# Antibody variants against a helical face of Cas2

The antibody Fv in this review covered a helix of Mycobacterium tuberculosis Cas2, a CRISPR-associated endoribonuclease, along with the loop and strand that follow it. This surface offered a small hydrophobic patch flanked by acidic and basic side chains. All structures were computed, and every statement about binding rests on a prediction of the interface rather than a measurement.

Target sequence: MPTRSREEYFNLPLKVDESSGTIGKMFVLVIYDISDNRRRASLAKILAGFGYRVQESAFEAMLTKGQLAKLVARIDRFAIDCDNIRIYKIRGVAAVTFYGRGRLVSAEEFVFF

Starting design: VH: QVQLVQSGAEVKKPGASVKVSCKAFGYTFTDSYIHWVRQAPGQGLEWVGWILIGFNVTNYAQKFQGRVTMTRDTSISTAYMELSRLRSDDTAVYYCARKRSRRYSLDIWGQGTMVTVSS VL: DIQMTQSPSSVSASVGDRVTIACRASESDSKYVNWYQQRPGKAPQLLIYAASSLQSGVPSRFSGSGSGTDFTLTINSLQPEDFATYYCQQLLLDSVTFGGGTKLEIK

Structure prediction before any mutation:
């Protein structure tokens, strides 16, 4: 598995060669709404093993097929009927634009495409 | 009315491939997993793998890695299992079975598909 | 790797008898433990899920129990239709394992 830093993980080149750049990996977004604080923190800990938090209740990850299957299995085991958890597979080059309050954060904190 | 209906029996030569279908009725196909389980004559149940239908994510038993492919066609509510490079010890009845999300059992089973591998 | 050890491999009993079938997992949680019945020539059918919960339509003479690593299926007052093979199973999506089965035969 790639041992990329957080910065490398979220600073994917906009011009990655899709024919060779995916190498069996998928860009995955996980967003969630969980009312119980302890359970929400537990899910965040699980997701941190796969990717990086980008919002209070949003994680992004670059996963192989096997890693995605593990993620799905962990979330299925964690979830209860009142949870709202979504996983999106994003294929190809994604365009991401970032905005922030006050002084814009440095590129080292955000990915621009 | 909830049921899984599988394709008919197959006879194959060693080295060939087989593709078994499993059509779902009476429930929302895309909200479920399909597990594939096989049973050699006179033997117990052996898990082959699963596919999460809506998300199109698969997980295969290590024994079958590299030989099995699980797919689906959501427009006709049908799951498929393809097993390649067949050998005589692949002779078995192959079942599909439903798992619902956040339920941890196989609650609906297909009738089974006999696959016979002989020269 | 999770193993499910099921015993006995076969049992002979008469109509009306009480039969107990055991299943031991190397690691387990009752939430993920299930029991299936397979009649000759038929597909398996779910009997018990989450170690002790009866599937809809299953007669109350079937019961499941256990926790930790040890689980049992009990059939009270055996009926002719109960002569079948029974399988325990643990369903974790990254580890799906069946027991070896117990064939219940008429004495």
């Amino acid at each position: 598995m790639p041992t990329r830093s957080r910065e490398e993980y979220f600073n994917l080149p906009l011009k990655v060669d899709e024919s060779s750049g995916t190498i069996g990996k998928m860009f995955v977004l996980v967003i969630y709404d969980i009312s119980d604080n302890r359970r929400r923190a537990s899910l965040a800990k699980i997701l941190a093993g796969f990717g990086y938090r980008v919002q209070e209740s949003a994680f992004e990850a670059m996963l192989t097929k096997g890693q995605l299957a593990k993620l799905v299995a962990r979330i299925d085991r964690f979830a209860i009927d009142c949870d709202n958890i979504r996983i999106y597979k994003i294929r190809g080059v994604a365009a991401v634009t970032f905005y922030g309050r006050g002084r814009l954060v440095s590129a080292e904190e955000f990915v621009f495409f | 009315q909830v049921q899984l209906v599988q394709s008919g029996a197959e006879v194959k030569k060693p080295g060939a491939s087989v593709k078994v279908s499993c059509k779902a009725f009476g429930y929302t196909f895309t909200d479920s997993y399909i597990h594939w389980v096989r049973q050699a004559p006179g033997q117990g149940l052996e898990w082959v793998g699963w596919i999460l239908i809506g998300f199109n994510v698969t997980n295969y038993a290590q024994k079958f890695q590299g030989r099995v492919t699980m797919t689906r066609d959501t427009s006709i509510s049908t799951a498929y299992m393809e097993l390649s490079r067949l050998r005589s010890d692949d002779t078995a009845v192959y079942y599909c079975a439903r798992k619902r999300s956040r339920r941890y059992s196989l609650d609906i089973w297909g009738q089974g598909t006999m696959v016979t591998v002989s020269s | 790797d999770i193993q499910m050890t099921q015993s006995p491999s076969s049992v002979s009993a008469s109509v009306g008898d009480r039969v107990t079938i055991a299943c031991r997992a190397s690691e387990s949680d009752s939430k993920y433990v299930n029991w299936y019945q397979q009649r000759p020539g038929k597909a398996p059918q779910l009997l018990i899920y989450a170690a002790s919960s009866l599937q809809s339509g299953v007669p109350s003479r079937f019961s499941g129990s256990g926790s930790g690593t040890d689980f049992t299926l009990t059939i009270n007052s055996l009926q002719p239709e109960d002569f079948a093979t029974y399988y325990c199973q643990q369903l974790l999506l990254d580890s799906v394992t069946f027991g070896g089965g117990t064939k219940l035969e008429i004495k």

Residues are numbered sequentially along each chain. Binder residues carry VH or VL, and all others belong to Cas2.

In the starting model, VH Trp50, VH Phe55 and VH Val57 covered the patch formed by Leu68, Ala69, Val72 and Ile87. VH Lys99 paired with Asp76, while VH Arg102 and VH Arg103 paired with Asp81. The VL contacts centred on Arg77.

## Variant 1

Mutating VH Tyr33 to Lys, VH Phe55 to Tyr and VL Tyr32 to Trp made the modelled interaction far weaker. The original rings had rested against Asp76, the hydrophobic patch and Arg77, respectively. The variant could not be placed reliably on Cas2, so its contacts offered no explanation, and the starting design was kept.

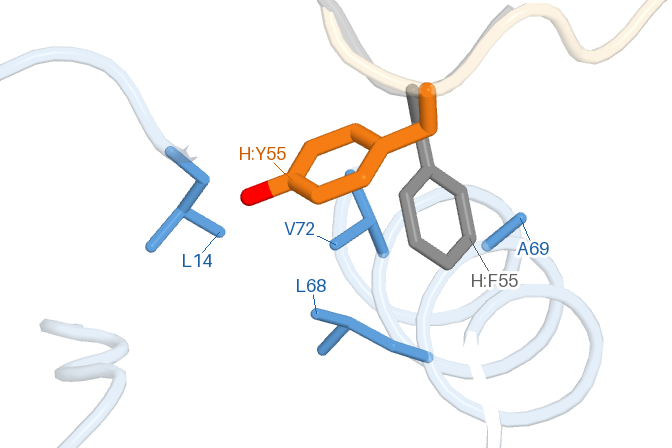
VH Phe55 to Tyr near Cas2 Leu68, Ala69 and Val72, with the old binder laid onto the new pose (old side chain gray, new one orange, target residues blue). Dashes in these pictures mark polar contacts in a single prediction; the text follows the consensus of the predictions, so the two can differ.

## Variant 2

VH Tyr33 to Asn, VH Thr58 to Met, VH Arg103 to His and VL Asp94 to Phe together weakened the modelled interaction greatly. No dependable binding geometry emerged. Losing the ring against Asp76 and a salt bridge to Asp81 may have mattered, since the other two positions had only grazed the target.

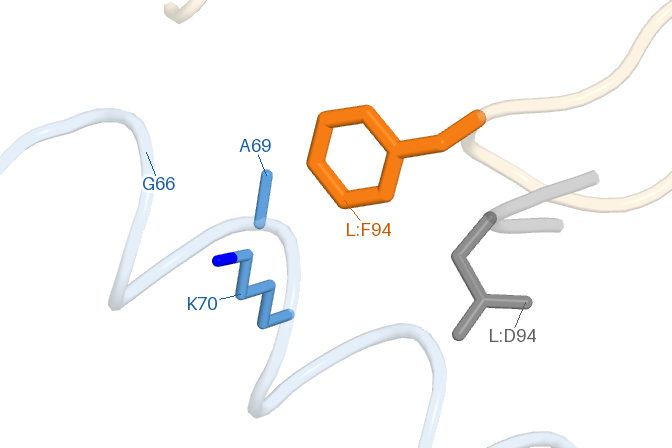
VL Asp94 to Phe beside Cas2 Gly66, Ala69 and Lys70.

## Variant 3

With VH Phe55 to Leu, VH Arg102 to Gly and VL Ser95 to Leu, the modelled interaction was about as strong as before. VH Leu55 gave up Leu68 and Val72 but held Ile87 and Lys89, and VH Gly102 retained only the backbone hydrogen bond to Asp76. VL Leu95 made no lasting contact. New hydrogen bonds elsewhere, to Lys65 and Ala79, may have offset the losses. The starting design stayed in place.

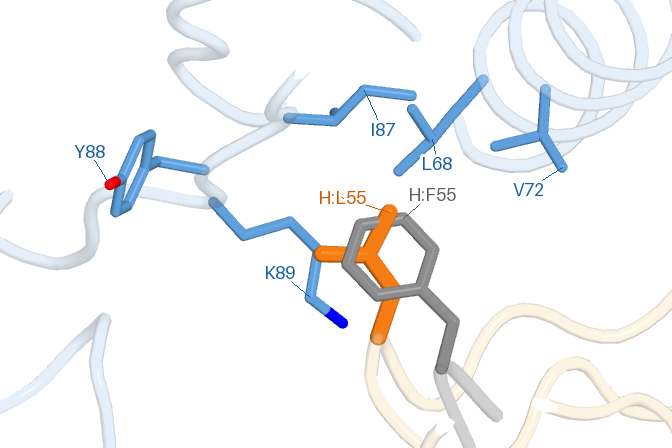
VH Phe55 to Leu among Cas2 Leu68, Val72, Ile87 and Lys89.

## Variant 4

VH Tyr33 to Phe, VH Asn56 to Asp and VL Leu91 to Phe strengthened the modelled interaction, and this became the best design so far. Without its hydroxyl, VH Phe33 lay against the nonpolar Val72 instead of Asp76. VH Asp56 formed a salt bridge and a backbone hydrogen bond with Lys65, whereas the asparagine had only brushed Lys89. Either change could have helped, while VL Phe91 had no stable contact with Cas2.

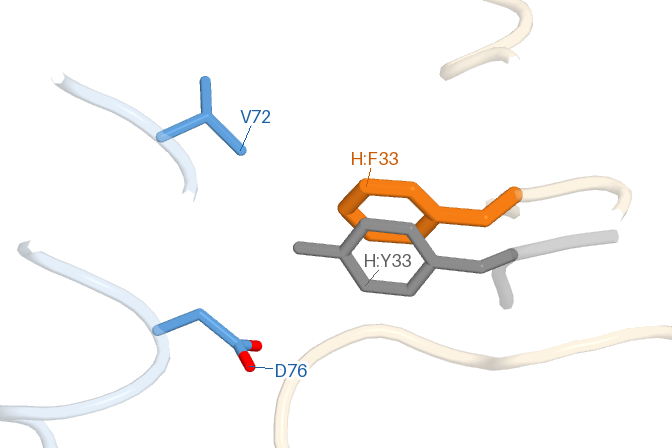
VH Tyr33 to Phe beside Cas2 Val72 and Asp76.

## Variant 5

After VH Trp50 to Asp, VH Phe55 to Trp and VH Val57 to Glu, the modelled interaction was much weaker, with no trustworthy pose. All three original residues had sat on the hydrophobic patch. Two carboxylates and a bulkier ring were plausibly a poor match for that surface, because burying charge is costly.

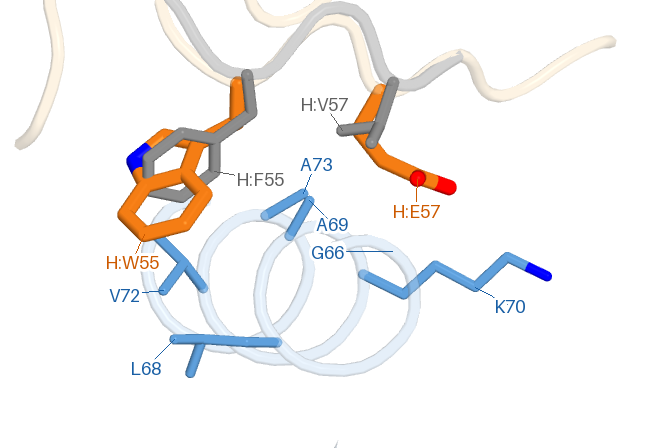
VH Phe55 to Trp and VH Val57 to Glu near Cas2 Leu68, Ala69 and Val72, with the old binder laid onto the new pose.

## Variant 6

Combining VH Thr58 to Ala with VH Lys99 to Asp gave a weaker modelled interaction. VH Ala58 skimmed Ala69 just as the threonine had, but the salt bridge to Asp76 disappeared and the binder shifted. The charge reversal was the likelier cause, as it replaced the partner of Asp76 with another acid.

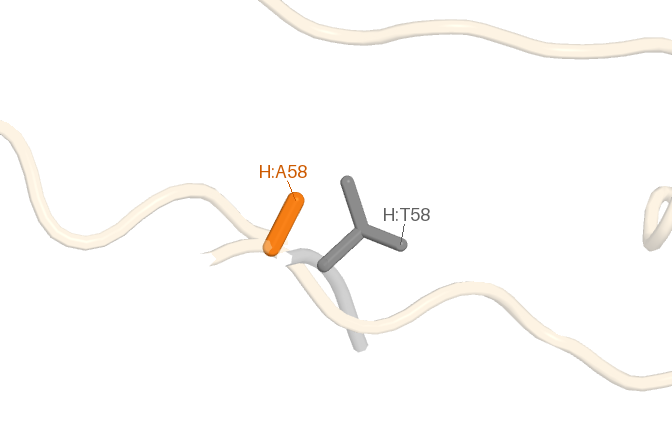
VH Thr58 to Ala, with no Cas2 residue close enough to be drawn.

## Variant 7

VH Phe55 to Val, VH Lys99 to Tyr, VH Arg103 to Tyr and VL Leu92 to Gln probably weakened the modelled interaction. VH Tyr99 offered Asp76 a hydrogen bond in place of a salt bridge, and VL Gln92 added one to Arg77. The binder moved, bringing VH Val55 against Glu109, Phe110 and Val111 and separating VH Asp56 from Lys65. The lost charge pairs may have outweighed the new contacts.

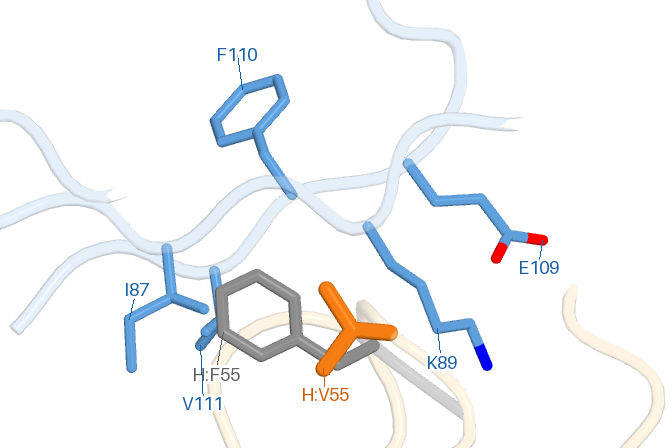
VH Phe55 to Val near Cas2 Lys89, Glu109, Phe110 and Val111, with the old binder laid onto the new pose.

## Variant 8

With VH Leu52 to Phe, VH Phe55 to Leu, VL Tyr32 to Arg and VL Leu92 to Asp, the modelled interaction grew stronger, and this variant replaced variant 4 as the best design so far. VH Phe52 stayed on Val72, while VH Leu55 kept Ile87 and the backbone hydrogen bond to Lys89.

The local contacts did not readily explain the gain: VL Arg32 put a like charge beside Arg77, and VL Asp92 lost the leucine's contact with it. A shift in pose may have helped, adding VH Phe33 against Asp76, VH Val57 against Val72 and a hydrogen bond from VH Thr58 to Lys65, although VH Asp56 lost its salt bridge.

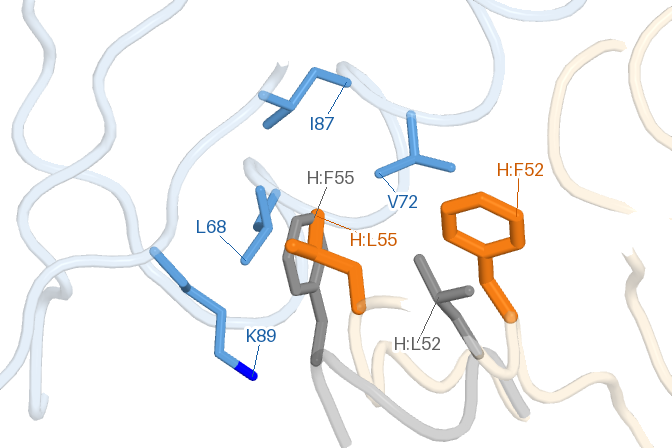
VH Phe55 to Leu and VH Leu52 to Phe among Cas2 Leu68, Val72, Ile87 and Lys89.

## Variant 9

VH Asn59 to Leu, VH Arg102 to Tyr, VH Arg103 to Tyr and VL Ser30 to Asp left the modelled interaction weaker. Both arginines had formed salt bridges with Asp81, which neutral tyrosines could not replace. That seemed the main cost, since VH Leu59 still touched Ala69 and VL Asp30 had no consistent partner.

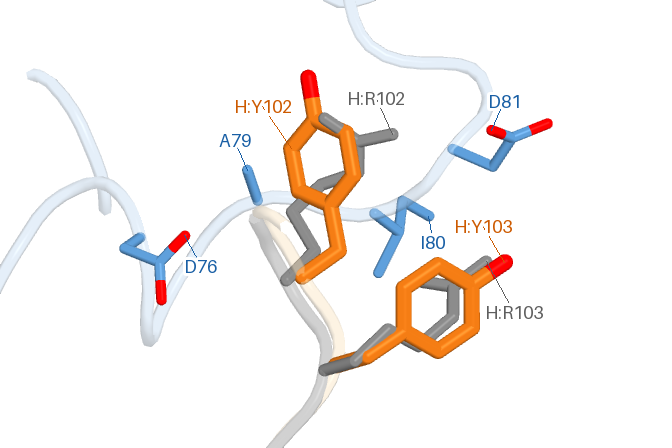
VH Arg102 to Tyr and VH Arg103 to Tyr beside Cas2 Asp76, Ala79, Ile80 and Asp81.

## Variant 10

Changing VH Phe52 to Met and VH Leu55 to Val made little difference to the modelled interaction. VH Met52 covered Val72, and VH Val55 preserved both the Ile87 contact and the backbone hydrogen bond to Lys89. These hydrophobic substitutes apparently did the same work, and variant 8 was retained.

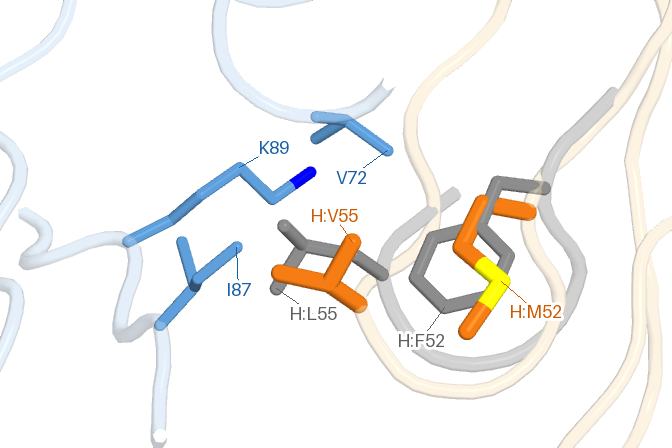
VH Leu55 to Val and VH Phe52 to Met near Cas2 Val72, Ile87 and Lys89.

## Variant 11

Under VH Tyr104 to Trp and VL Arg32 to Tyr, the modelled interaction held roughly steady. VH Trp104 lay against Asp76 and Arg77 without the tyrosine's hydrogen bonds, and VL Tyr32 touched Arg77 without a like charge. Either the effects cancelled or neither mattered much.

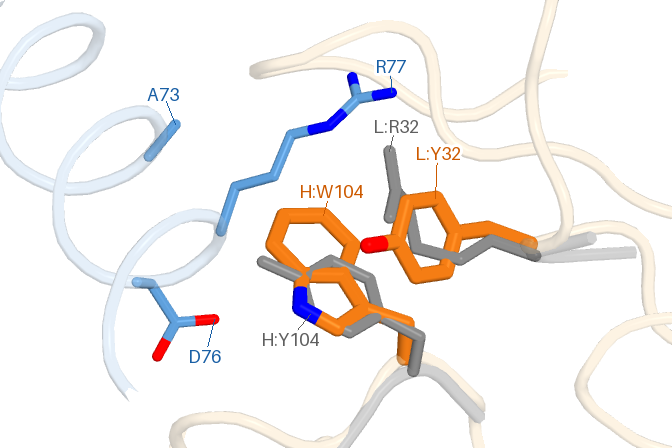
VH Tyr104 to Trp and VL Arg32 to Tyr around Cas2 Ala73, Asp76 and Arg77.

## Variant 12

VH Phe33 to Lys, VH Trp50 to Val and VH Arg103 to Lys produced a far weaker modelled interaction and no reliable placement. The two rings had covered Val72, Asp76 and Ala69, and the arginine had paired with Asp81. Since VH Lys103 preserved the charge, removal of the rings was the more plausible cause.

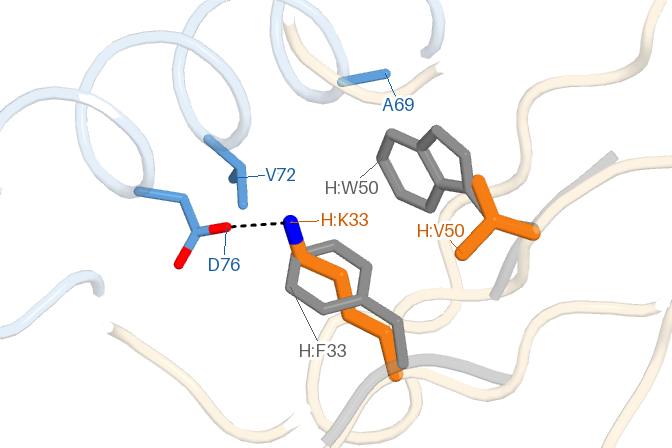
VH Phe33 to Lys and VH Trp50 to Val near Cas2 Ala69, Val72 and Asp76.

## Variant 13

Together, VH Thr58 to Phe, VH Ser101 to Arg and VL Arg32 to Gln left the modelled interaction essentially unchanged. VH Phe58 traded a hydrogen bond to Lys65 for packing, and VH Asp56 regained its salt bridge there. VH Arg101 remained marginal to Asp76. VL Gln32 let go of Arg77 as the backbone of VL Asp29 engaged it, suggesting that neighbours compensated.

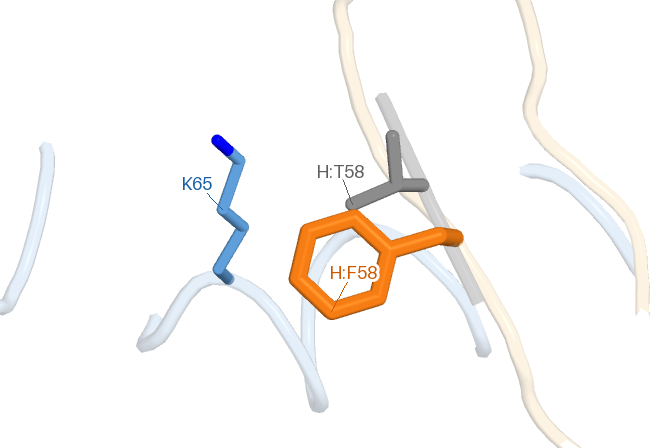
VH Thr58 to Phe beside Cas2 Lys65.

## Variant 14

VH Leu55 to Ile and VH Lys99 to Arg gave a modelled interaction of similar strength. VH Ile55 kept the contacts with Ile87 and Lys89, and VH Arg99 kept the salt bridge to Asp76. That aspartate appeared to accept either positively charged partner.

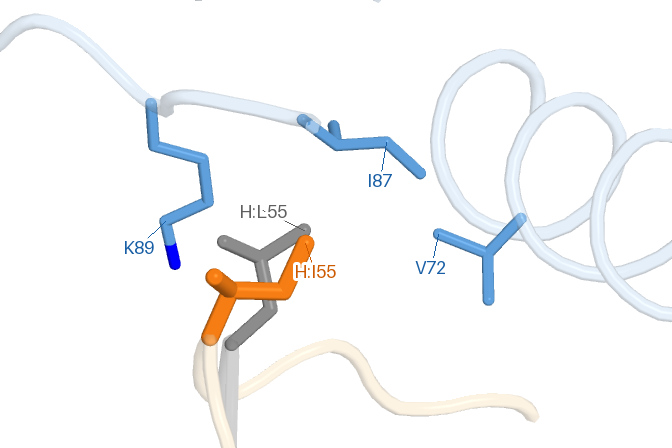
VH Leu55 to Ile near Cas2 Val72, Ile87 and Lys89.

## Variant 15

Pairing VH Thr58 to Ala with VL Arg32 to Lys had no clear effect on the modelled interaction. VH Ala58 lost the hydrogen bond to Lys65, but the backbone of VH Asp56 supplied one, perhaps making up for it. VL Lys32 sat against Arg77 much as the arginine had. Variant 8 remained the best design so far.

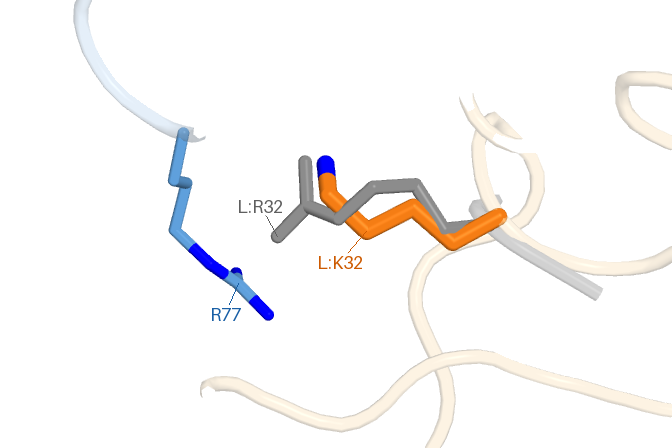
VL Arg32 to Lys beside Cas2 Arg77.

## Variant 16

With VH Phe33 to Tyr, VH Ser105 to Pro and VL Leu93 to Val, the modelled interaction became far weaker. VH Tyr33 kept its packing and added a hydrogen bond to Asp76, while VL Val93 touched Arg77 instead of Ala73 and Arg74. Other contacts with Lys65, Ala69 and Val72 also changed, but none of this clearly accounted for so large a drop. VH Pro105, though off the target, may have strained the CDR-H3 loop.

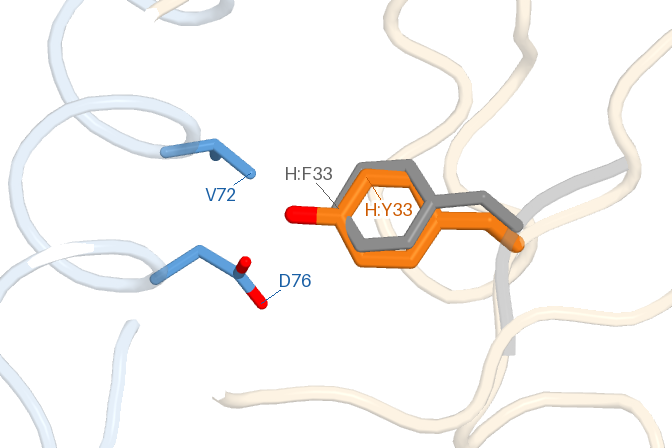
VH Phe33 to Tyr beside Cas2 Val72 and Asp76.

## Variant 17

VH Phe52 to Leu and VL Ser95 to Leu weakened the modelled interaction. VH Leu52 still reached Val72, but the binder shifted toward Glu109, Val111 and Phe113, losing packing on Asp76 and a hydrogen bond to Lys65. VL Leu95 made no regular contact and had been tolerated in variant 3, which pointed tentatively to the VH mutation.

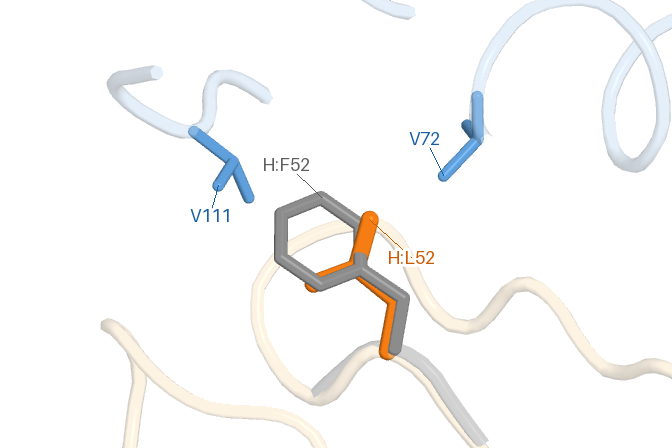
VH Phe52 to Leu near Cas2 Val72 and Val111, with the old binder laid onto the new pose.

## Variant 18

VH Thr58 to Ala and VH Tyr104 to Phe made the modelled interaction stronger than in variant 8, and both were kept. VH Phe104 still lay against Asp76 and Arg77 but shed its hydrogen bonds. VH Ala58 released Lys65, which formed a salt bridge with VH Asp56, and the backbone of VL Asp92 bonded to Arg77. VH Ala58 had brought no evident gain in variant 15, so the phenylalanine may have contributed, though it was never tested alone.

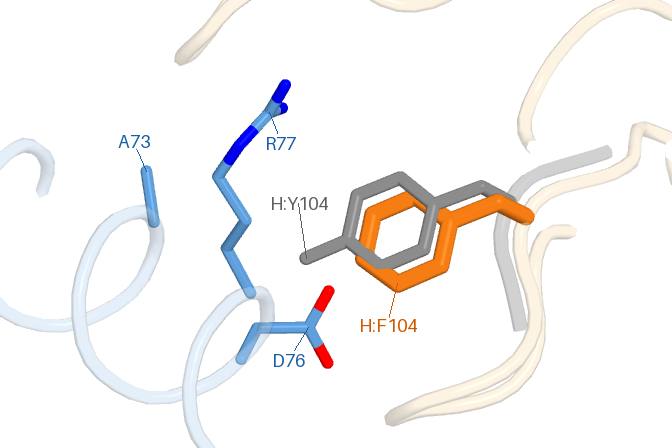
VH Tyr104 to Phe beside Cas2 Ala73, Asp76 and Arg77.

## The final design

Variant 18 was the best overall, with a modelled interaction far stronger than that of the starting design. It combined the mutations of variants 4, 8 and 18, and its interface was predicted with confidence.

Final design: VH: QVQLVQSGAEVKKPGASVKVSCKAFGYTFTDSFIHWVRQAPGQGLEWVGWIFIGLDVANYAQKFQGRVTMTRDTSISTAYMELSRLRSDDTAVYYCARKRSRRFSLDIWGQGTMVTVSS VL: DIQMTQSPSSVSASVGDRVTIACRASESDSKRVNWYQQRPGKAPQLLIYAASSLQSGVPSRFSGSGSGTDFTLTINSLQPEDFATYYCQQFDLDSVTFGGGTKLEIK

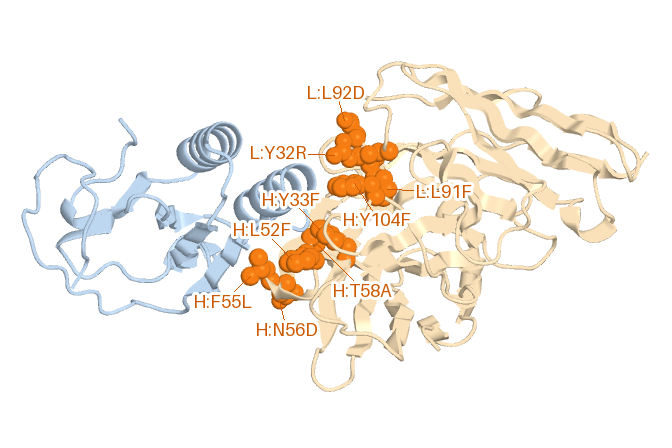
The whole final complex, with Cas2 pale blue, the binder pale orange and side chains that differ from the start as orange spheres.

## What Cas2 wants from a binder

The predictions favored hydrophobic cover over Leu68, Ala69 and Val72, supplied by VH Phe33, VH Trp50, VH Phe52 and VH Val57. Methionine was tolerated at VH position 52, whereas leucine looked less suitable. At VH position 55, leucine, isoleucine or valine could reach Ile87 while the backbone bonded to Lys89. Against Asp76 and Arg77, an aromatic ring at VH position 104 served without a hydroxyl.

Around this core, the models favored complementary charges: lysine or arginine at VH position 99 for Asp76, arginines at VH positions 102 and 103 for Asp81, and VH Asp56 for Lys65. VL Asp29 and VL Asp94 paired with Arg77 and Lys70 in the final model. VH position 58 and VL position 32 accepted several kinds of side chain.

Because mutations always came in groups, these preferences remain inferences. The predictions argued most consistently against lysine or asparagine at VH position 33, replacing VH Trp50, and removing the positive charge facing Asp76. Variants that put acids over the hydrophobic patch, removed both arginines facing Asp81 or carried proline at VH position 105 were also predicted to bind more weakly.